# Fitting a nanobody to a bacterial helix-turn-helix protein

The target, a bacterial helix-turn-helix domain-containing protein, poses a problem of mixed chemistry. Its largely helical site sets aromatic and aliphatic side chains among charged and polar ones. Covering the greasy groups releases water, but a polar group buried along with them needs a new hydrogen-bond partner.

Target sequence: MATKHLNQIDLAARWNISHRTLERWRWTGEGPRFVKLGGRVVYRLEDVEEYEREQIRASTADIPTKPAA

Starting nanobody: EVQLLESGGGEVQPGGSLRLSCAASGFSVSNNTMSWYRQAPGKQREWVSTILSFGNLVYAESVKGRFTISRDNAKNTLYLQMSSLRAEDTAVYYCAKLDPFLIFNFGRPSAYDYWGQGTLVTVKP

Structure prediction before any mutation:
């Protein structure tokens, strides 16, 4: 099945960040999984969406809710 | 100059509804992660809801199913539709624009570079 891919510019636009931020995140091991194709970086849409879901879950888990106790 | 101006607050009976608006200038709401926060007297500012730059909607557990965040790109305005209001929803409600470098920190008030002045919502006991 054809898998949708985003290049670095597409992902930066999606998140409204600079592509330099994505470069730094790849260096530091942050951000979604990626594949290098020669000198280019591509992201599978499904890996981007998985990263988004995990980050949303992690961010909301840190927000106070009504205490169970 | 970035400005955020909330409106639509007021007094309402339990079970009632209100729609809050946040008129933005100096940036586009369509390209930014935007949030609603609220602060009751004597309490810390509490996250309510976020619309992410890529369109996803996220809600605090306490408001899920009752509140809906949305935006109107033509009017450059963020909305919070509140229904089934309860006394514990009484607070000053703030809209806020997230710092783009902190896109997944929407639950932290320190991640926001601009805040509105707030609009008071009072739900009668």
């Amino acid at each position: 099945m054809a898998t949708k891919h985003l290049n670095q510019i597409d992902l930066a636009a999606r998140w409204n960040i600079s592509h330099r931020t994505l470069e730094r995140w790849r260096w530091t091991g942050e951000g979604p999984r990626f594949v290098k194709l020669g000198g280019r970086v591509v992201y599978r849409l499904e890996d981007v969406e998985e990263y988004e879901r995990e980050q949303i879950r992690a961010s909301t888990a840190d927000i106070p809710t009504k205490p169970a106790a | 100059e970035v400005q955020l101006l909330e409106s639509g607050g007021g007094e309402v009976q339990p079970g009632g509804s209100l729609r809050l608006s946040c008129a933005a200038s100096g940036f586009s709401v369509s390209n930014n992660t935007m949030s609603w926060y609220r602060q009751a007297p004597g309490k810390q500012r509490e996250w309510v809801s976020t619309i992410l730059s890529f369109g996803n909607l996220v809600y605090a557990e306490s408001v899920k199913g009752r509140f809906t965040i949305s935006r109107d790109n033509a009017k450059n305005t963020l909305y919070l539709q509140m229904s089934s209001l309860r006394a514990e929803d009484t607070a000053v409600y703030y809209c806020a624009k997230l710092d783009p470098f902190l896109i997944f920190n929407f639950g932290r008030p320190s991640a926001y570079d601009y805040w509105g002045q707030g609009t008071l919502v009072t739900v009668k006991p």

Numbering runs sequentially along each chain and follows no antibody scheme. The interfaces here are generated by a model, and every effect on binding is predicted by scoring them, with nothing measured.

At the start, binder N31 and N32 in the CDR1 loop hydrogen-bond to target N16. In CDR2, binder L52, F54, N56 and V58 gather around target I56. In CDR3, binder I103, F104 and F106 cover a surface running from target W15 to T60, and binder R108 forms a salt bridge with target D62. The binder's framework residue W47 rests against target T60 and I63.

## 1. L52D

Binder L52, in CDR2, lies against target I56. Replacing it with aspartate is predicted to be harmful, so the starting design remains the running best.

The model cannot place this variant with confidence. Aspartate is close to leucine in size, but it probably pays to shed water beside an isoleucine that offers its charge no partner.

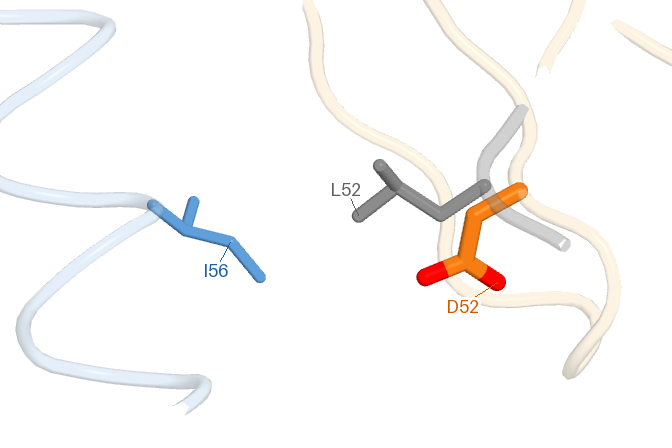
L52D near target I56, laid onto the earlier design's pose, with the old side chain gray, the new one orange and target residues blue. These views use one predicted model apiece and draw its polar contacts as dashes; the description keeps to bonds found in a majority of the models.

## 2. N31D+G107P

Binder N31 makes a backbone hydrogen bond to target N16, while G107 in CDR3 only grazes target S59 and I63. With both changed, predicted affinity falls, and neither change is kept.

No reliable pose emerges. Proline may restrict a backbone that glycine leaves free, or the new charge may suit CDR1 poorly, but the pair cannot separate these effects.

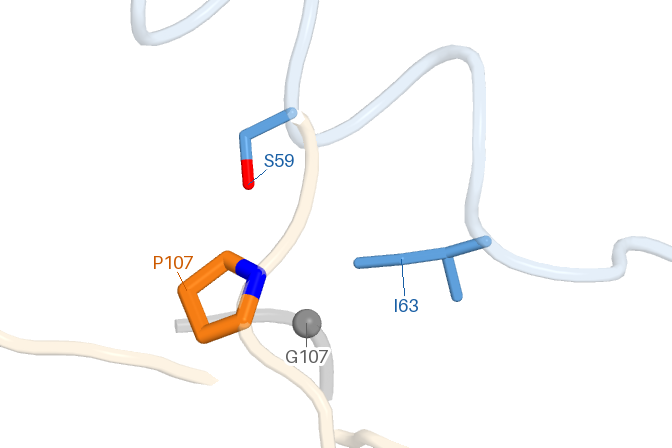
G107P laid onto the earlier design's pose, with target S59 and I63.

## 3. P100H+F104W

In CDR3, binder P100 brushes target N16 and I17. Binder F104 sits against target W15, Y51, E52 and Q55, with a backbone hydrogen bond to S59. The variant is predicted to bind more tightly and becomes the running best.

Both new residues keep their predecessors' contacts, while binder I103 loses its packing against target I17. The larger indole may fill its site more fully, but the contacts do not explain the gain, and neither change can take the credit alone.

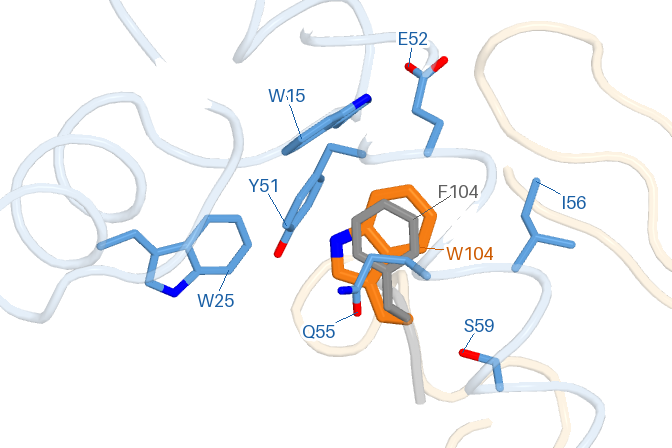
F104W among target W15, W25, Y51, E52, Q55, I56 and S59.

## 4. R108F

In the running best, binder R108 of CDR3 leans on target P64. Phenylalanine here is predicted to be harmless but brings no gain, so arginine stays.

The ring makes only glancing contact with target D62. Since the positive charge can go with little effect, the salt bridge seen at the start is probably not a major support.

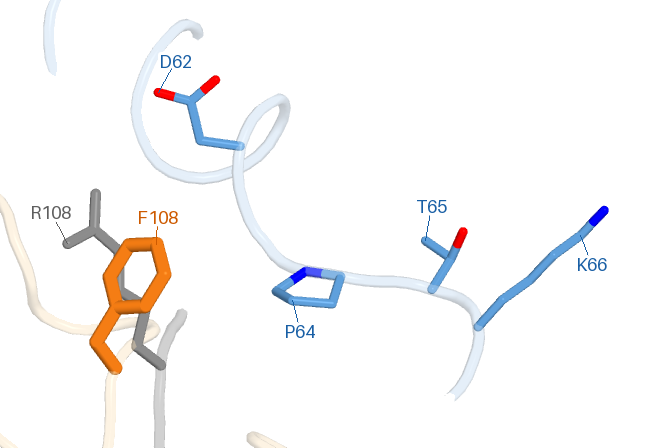
R108F beside target D62, P64, T65 and K66.

## 5. F106I

Binder F106, in CDR3, covers target I56, S59 and T60. The isoleucine variant scores below the running best and is dropped.

Its placement is uncertain. Isoleucine is still hydrophobic, which suggests that shape matters here: a short, branched chain may not span the helix surface as a flat ring does.

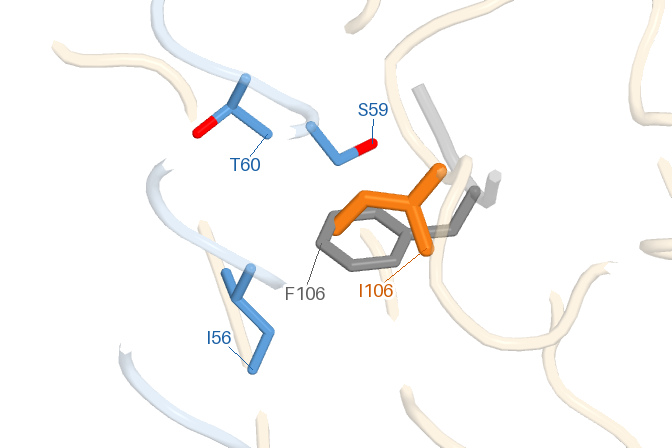
F106I with target I56, S59 and T60.

## 6. F106S

The same binder ring, lying over target I56, S59 and T60, now gives way to serine. Predicted affinity falls sharply, and F106 is retained.

Again there is no dependable pose. The order of phenylalanine, then isoleucine, then serine fits the idea that this position rewards broad nonpolar coverage. Isoleucine would preserve some of it and serine almost none.

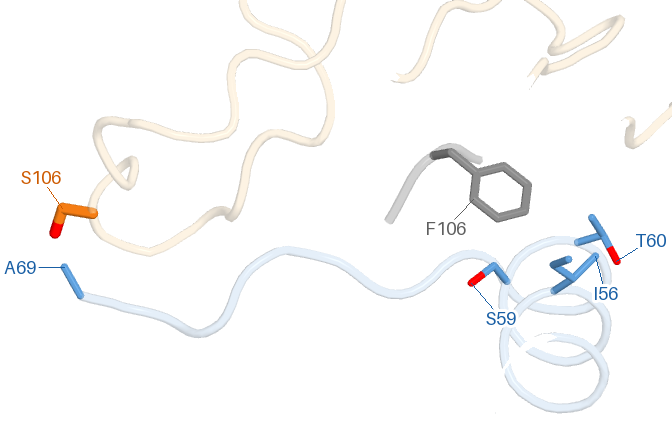
F106S laid onto the earlier design's pose, with target I56, S59, T60 and A69.

## 7. F54I+R108K

Binder F54, in CDR2, packs against target R14, W15 and E52, and binder R108 against target P64. By the model, this variant is less likely to bind, and the running best stands.

The new contacts cannot be read reliably. Lysine keeps the charge at a position that tolerates even phenylalanine, so loss of the ring at 54 is the likelier cause, although that change is not tested alone.

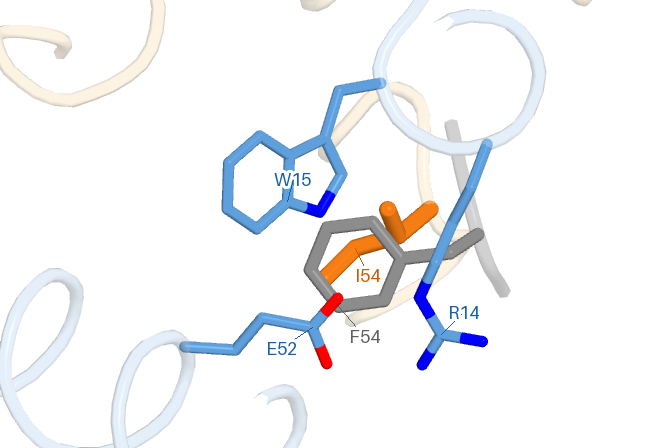
F54I with target R14, W15 and E52.

## 8. F54H+V58Q

Both changes fall in CDR2, where binder F54 meets target R14, W15 and E52, and binder V58 meets target I56. The pair is predicted to be very harmful and is discarded.

The model settles on no clear arrangement. Two hydrophobic side chains become more polar at once, plausibly making this face costlier to bury. How the loss divides between them is unknown.

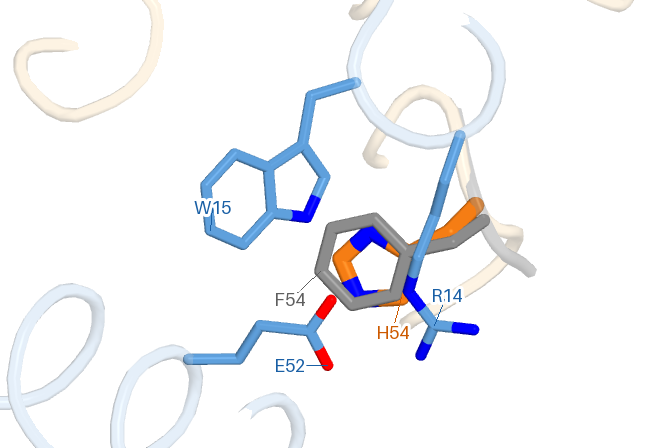
F54H beside target R14, W15 and E52.

## 9. S53I+G107L

Binder S53, in CDR2, hydrogen-bonds to the backbone of target R14, while binder G107 has no lasting target contact in the running best. The variant is predicted to bind more weakly, so both changes are left behind.

There is no trustworthy pose to inspect. Isoleucine lacks serine's hydroxyl and may crowd the target backbone, and leucine may be too bulky at 107. Either could account for the result.

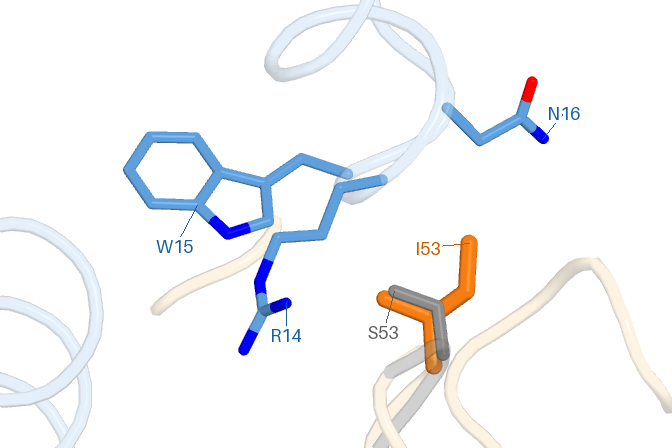
S53I near target R14, W15 and N16.

## 10. W104F+S110E

Binder W104 contacts target W15, Y51, E52 and Q55, with a backbone hydrogen bond to S59. Binder S110, further along CDR3, has no steady partner on the target. Predicted affinity is about level after these changes, and the running best keeps W104 and S110.

F104 makes the same contacts as tryptophan, E110 finds no regular partner, and binder I103 gains packing against target I17 and W25. Either aromatic residue seems workable at 104, perhaps because I103 compensates for the smaller ring, though an effect of E110 cannot be excluded.

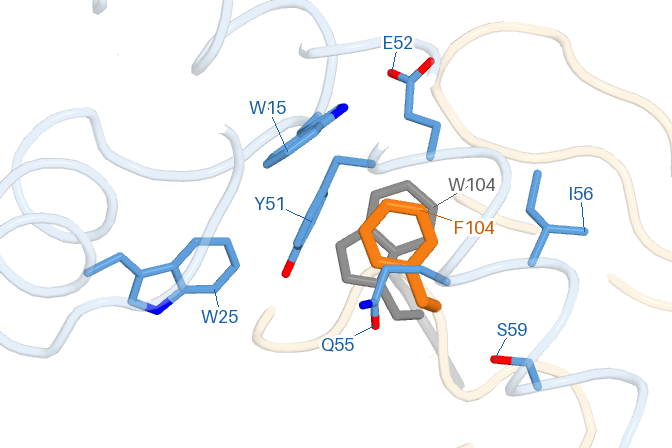
W104F among target W15, W25, Y51, E52, Q55, I56 and S59.

## 11. S110P

Binder S110, which makes no persistent contact with the target, becomes proline. This variant scores far below the running best and is set aside.

It has no convincing pose, and lost serine contacts cannot explain the result. Proline removes a backbone NH and restricts backbone angles, so it may distort CDR3. That would also fit the apparent tolerance of glutamate, which has an ordinary backbone.

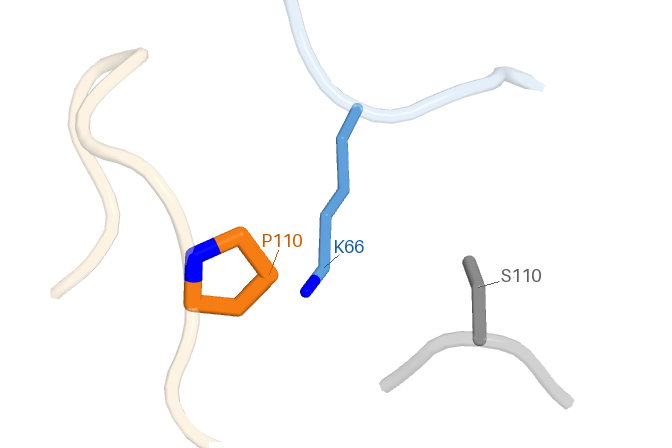
S110P laid onto the earlier design's pose, with target K66.

## 12. L102V+S110G

Neither L102 nor S110 in the binder's CDR3 holds a steady contact with the target. Changing them together is predicted to weaken binding greatly, and the running best is unchanged.

With the pose unresolved, contacts offer no explanation. Glycine may loosen the loop, or branched valine may alter its internal packing. Along with S110P, this suggests that residues outside the interface help position those within it.

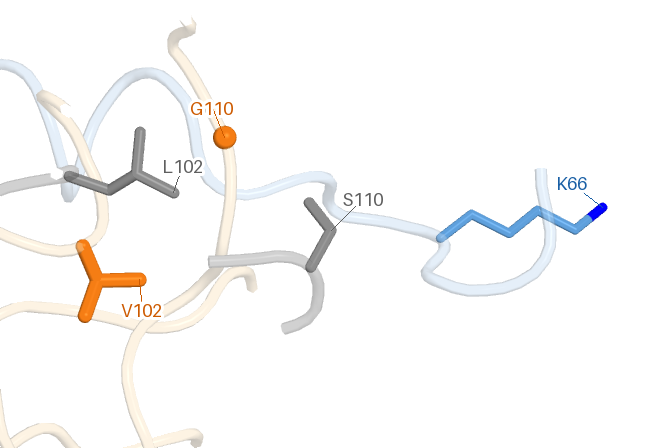
L102V+S110G, with target K66.

## 13. G107T

Binder G107 has no side chain and no stable target contact. Threonine here is predicted to be helpful, and the variant becomes the running best.

T107 hydrogen-bonds to the backbone of target S59 and packs against T60 and I63. Its hydroxyl and methyl groups appear well matched to a spot where polar backbone adjoins nonpolar surface. Proline and leucine lack that hydroxyl, although each was tried only alongside another change.

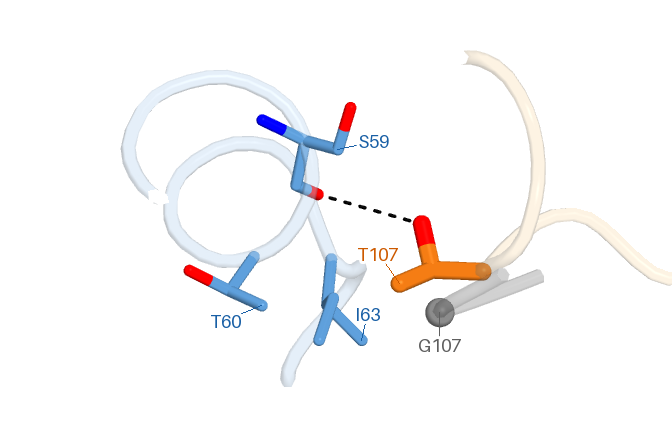
G107T with target S59, T60 and I63.

## 14. F54Y+W104L

Binder F54 rests on target R14, W15 and E52. Binder W104 now reaches target W25 as well as W15, Y51, E52 and Q55, and retains its backbone hydrogen bond to S59. The model finds this variant much less likely to bind, so neither change is carried forward.

No pose is well supported. Leucine may underfill a site that accepts phenylalanine or tryptophan, and tyrosine's hydroxyl may be hard to accommodate at 54. Either or both could be responsible.

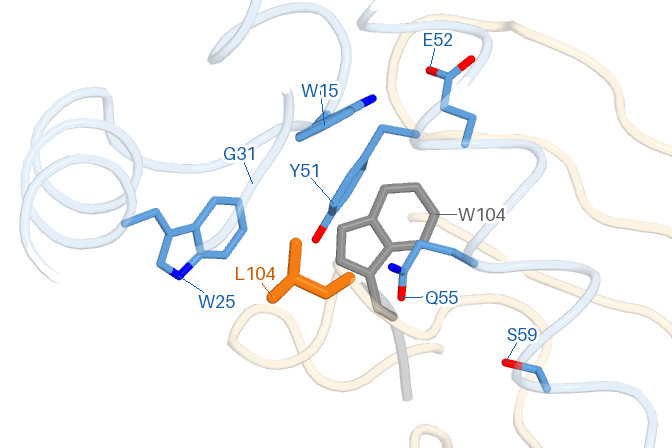
W104L among target W15, W25, G31, Y51, E52, Q55 and S59.

## 15. N31T+F101S

Binder N31 has a backbone hydrogen bond to target N16, and F101 in CDR3 just reaches target T21. Predicted affinity rises, and both changes enter the running best.

T31 only skims target N16, and S101 lightly touches target W25, so their contacts do not explain the gain. Removing a little-used ring might let CDR3 settle differently, but neither change is isolated.

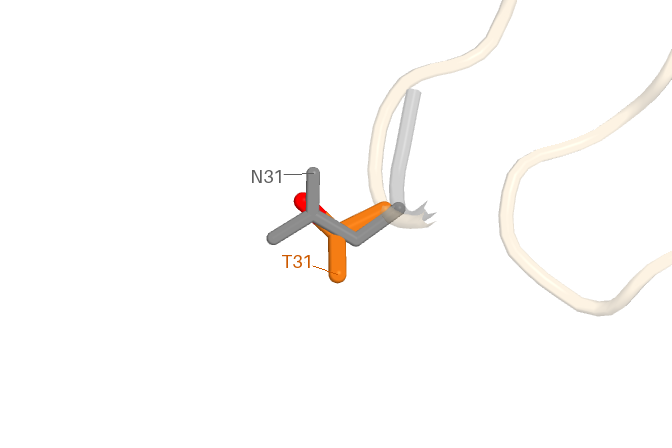
N31T, with no target residue close enough to be drawn.

## 16. H100P+S101L

In the running best, binder H100 hydrogen-bonds to both the backbone and the side chain of target N16, while binder S101 grazes target W25. The variant scores about the same, so H100 and S101 remain.

P100 packs against target N16 and L101 against target T21. Meanwhile, binder S53 loses its hydrogen bond and packing with target W15, and binder W104 loses its packing against target W25. The new packing may roughly repay these losses.

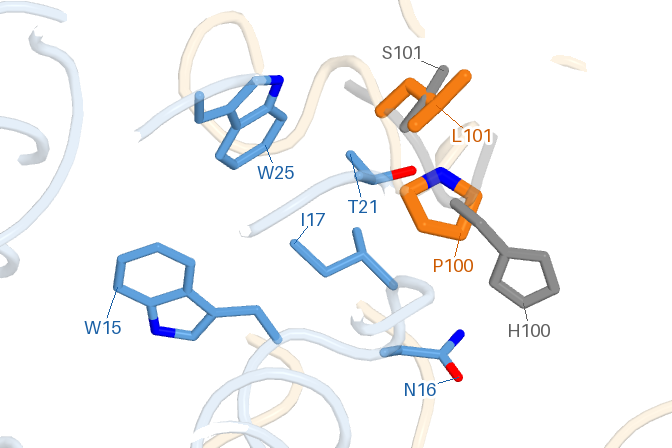
H100P+S101L with target W15, N16, I17, T21 and W25.

## 17. H100Y

Tyrosine replaces binder H100, a hydrogen-bond partner of target N16. Predicted affinity hardly moves, and histidine is kept.

Y100 makes only light contact with target N16 and I17. The histidine's hydrogen bonds therefore seem to add little net benefit, perhaps because water can satisfy the same groups.

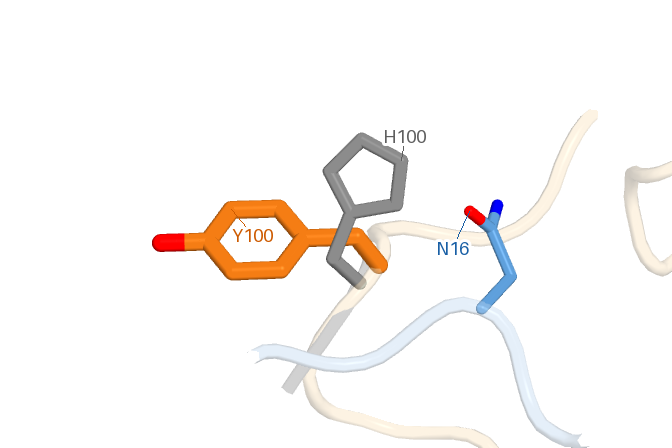
H100Y beside target N16.

## The final design and what the target wants

The overall best is variant 15, which carries N31T+P100H+F101S+F104W+G107T relative to the start. It scores far above the starting design, and its predicted interface is moderately confident.

Final nanobody: EVQLLESGGGEVQPGGSLRLSCAASGFSVSTNTMSWYRQAPGKQREWVSTILSFGNLVYAESVKGRFTISRDNAKNTLYLQMSSLRAEDTAVYYCAKLDHSLIWNFTRPSAYDYWGQGTLVTVKP

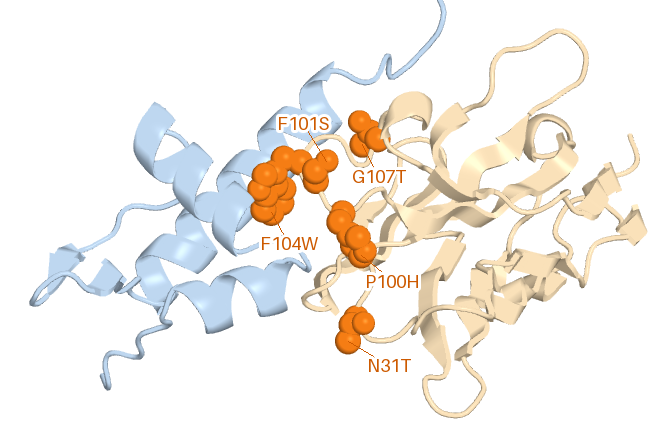
The whole final complex, with the target pale blue, the binder pale orange and side chains that differ from the start as orange spheres.

The predictions favor an aromatic core on the binder. The clearest case is phenylalanine at 106, over target I56, S59 and T60. Paired changes also point to phenylalanine at 54 and to tryptophan or phenylalanine at 104, both positions meeting target W15 and E52. Beside them, binder L52 and probably V58 are best kept nonpolar against target I56.

Small hydroxyl-bearing residues appear to suit the target's backbone. Binder T107 is favored beside target S59, and on weaker evidence so is binder S53 beside target R14 and W15. Binder positions 100 and 108 are more permissive, despite their polar contacts with target N16 and D62, while T31 and S101 are supported only as a pair.

The predictions argue against aspartate at binder position 52, smaller nonaromatic side chains at 106, and more polar residues at 54 and 58 together. They also disfavor S110P and L102V+S110G, probably because CDR3 must hold its shape to present its rings to the target.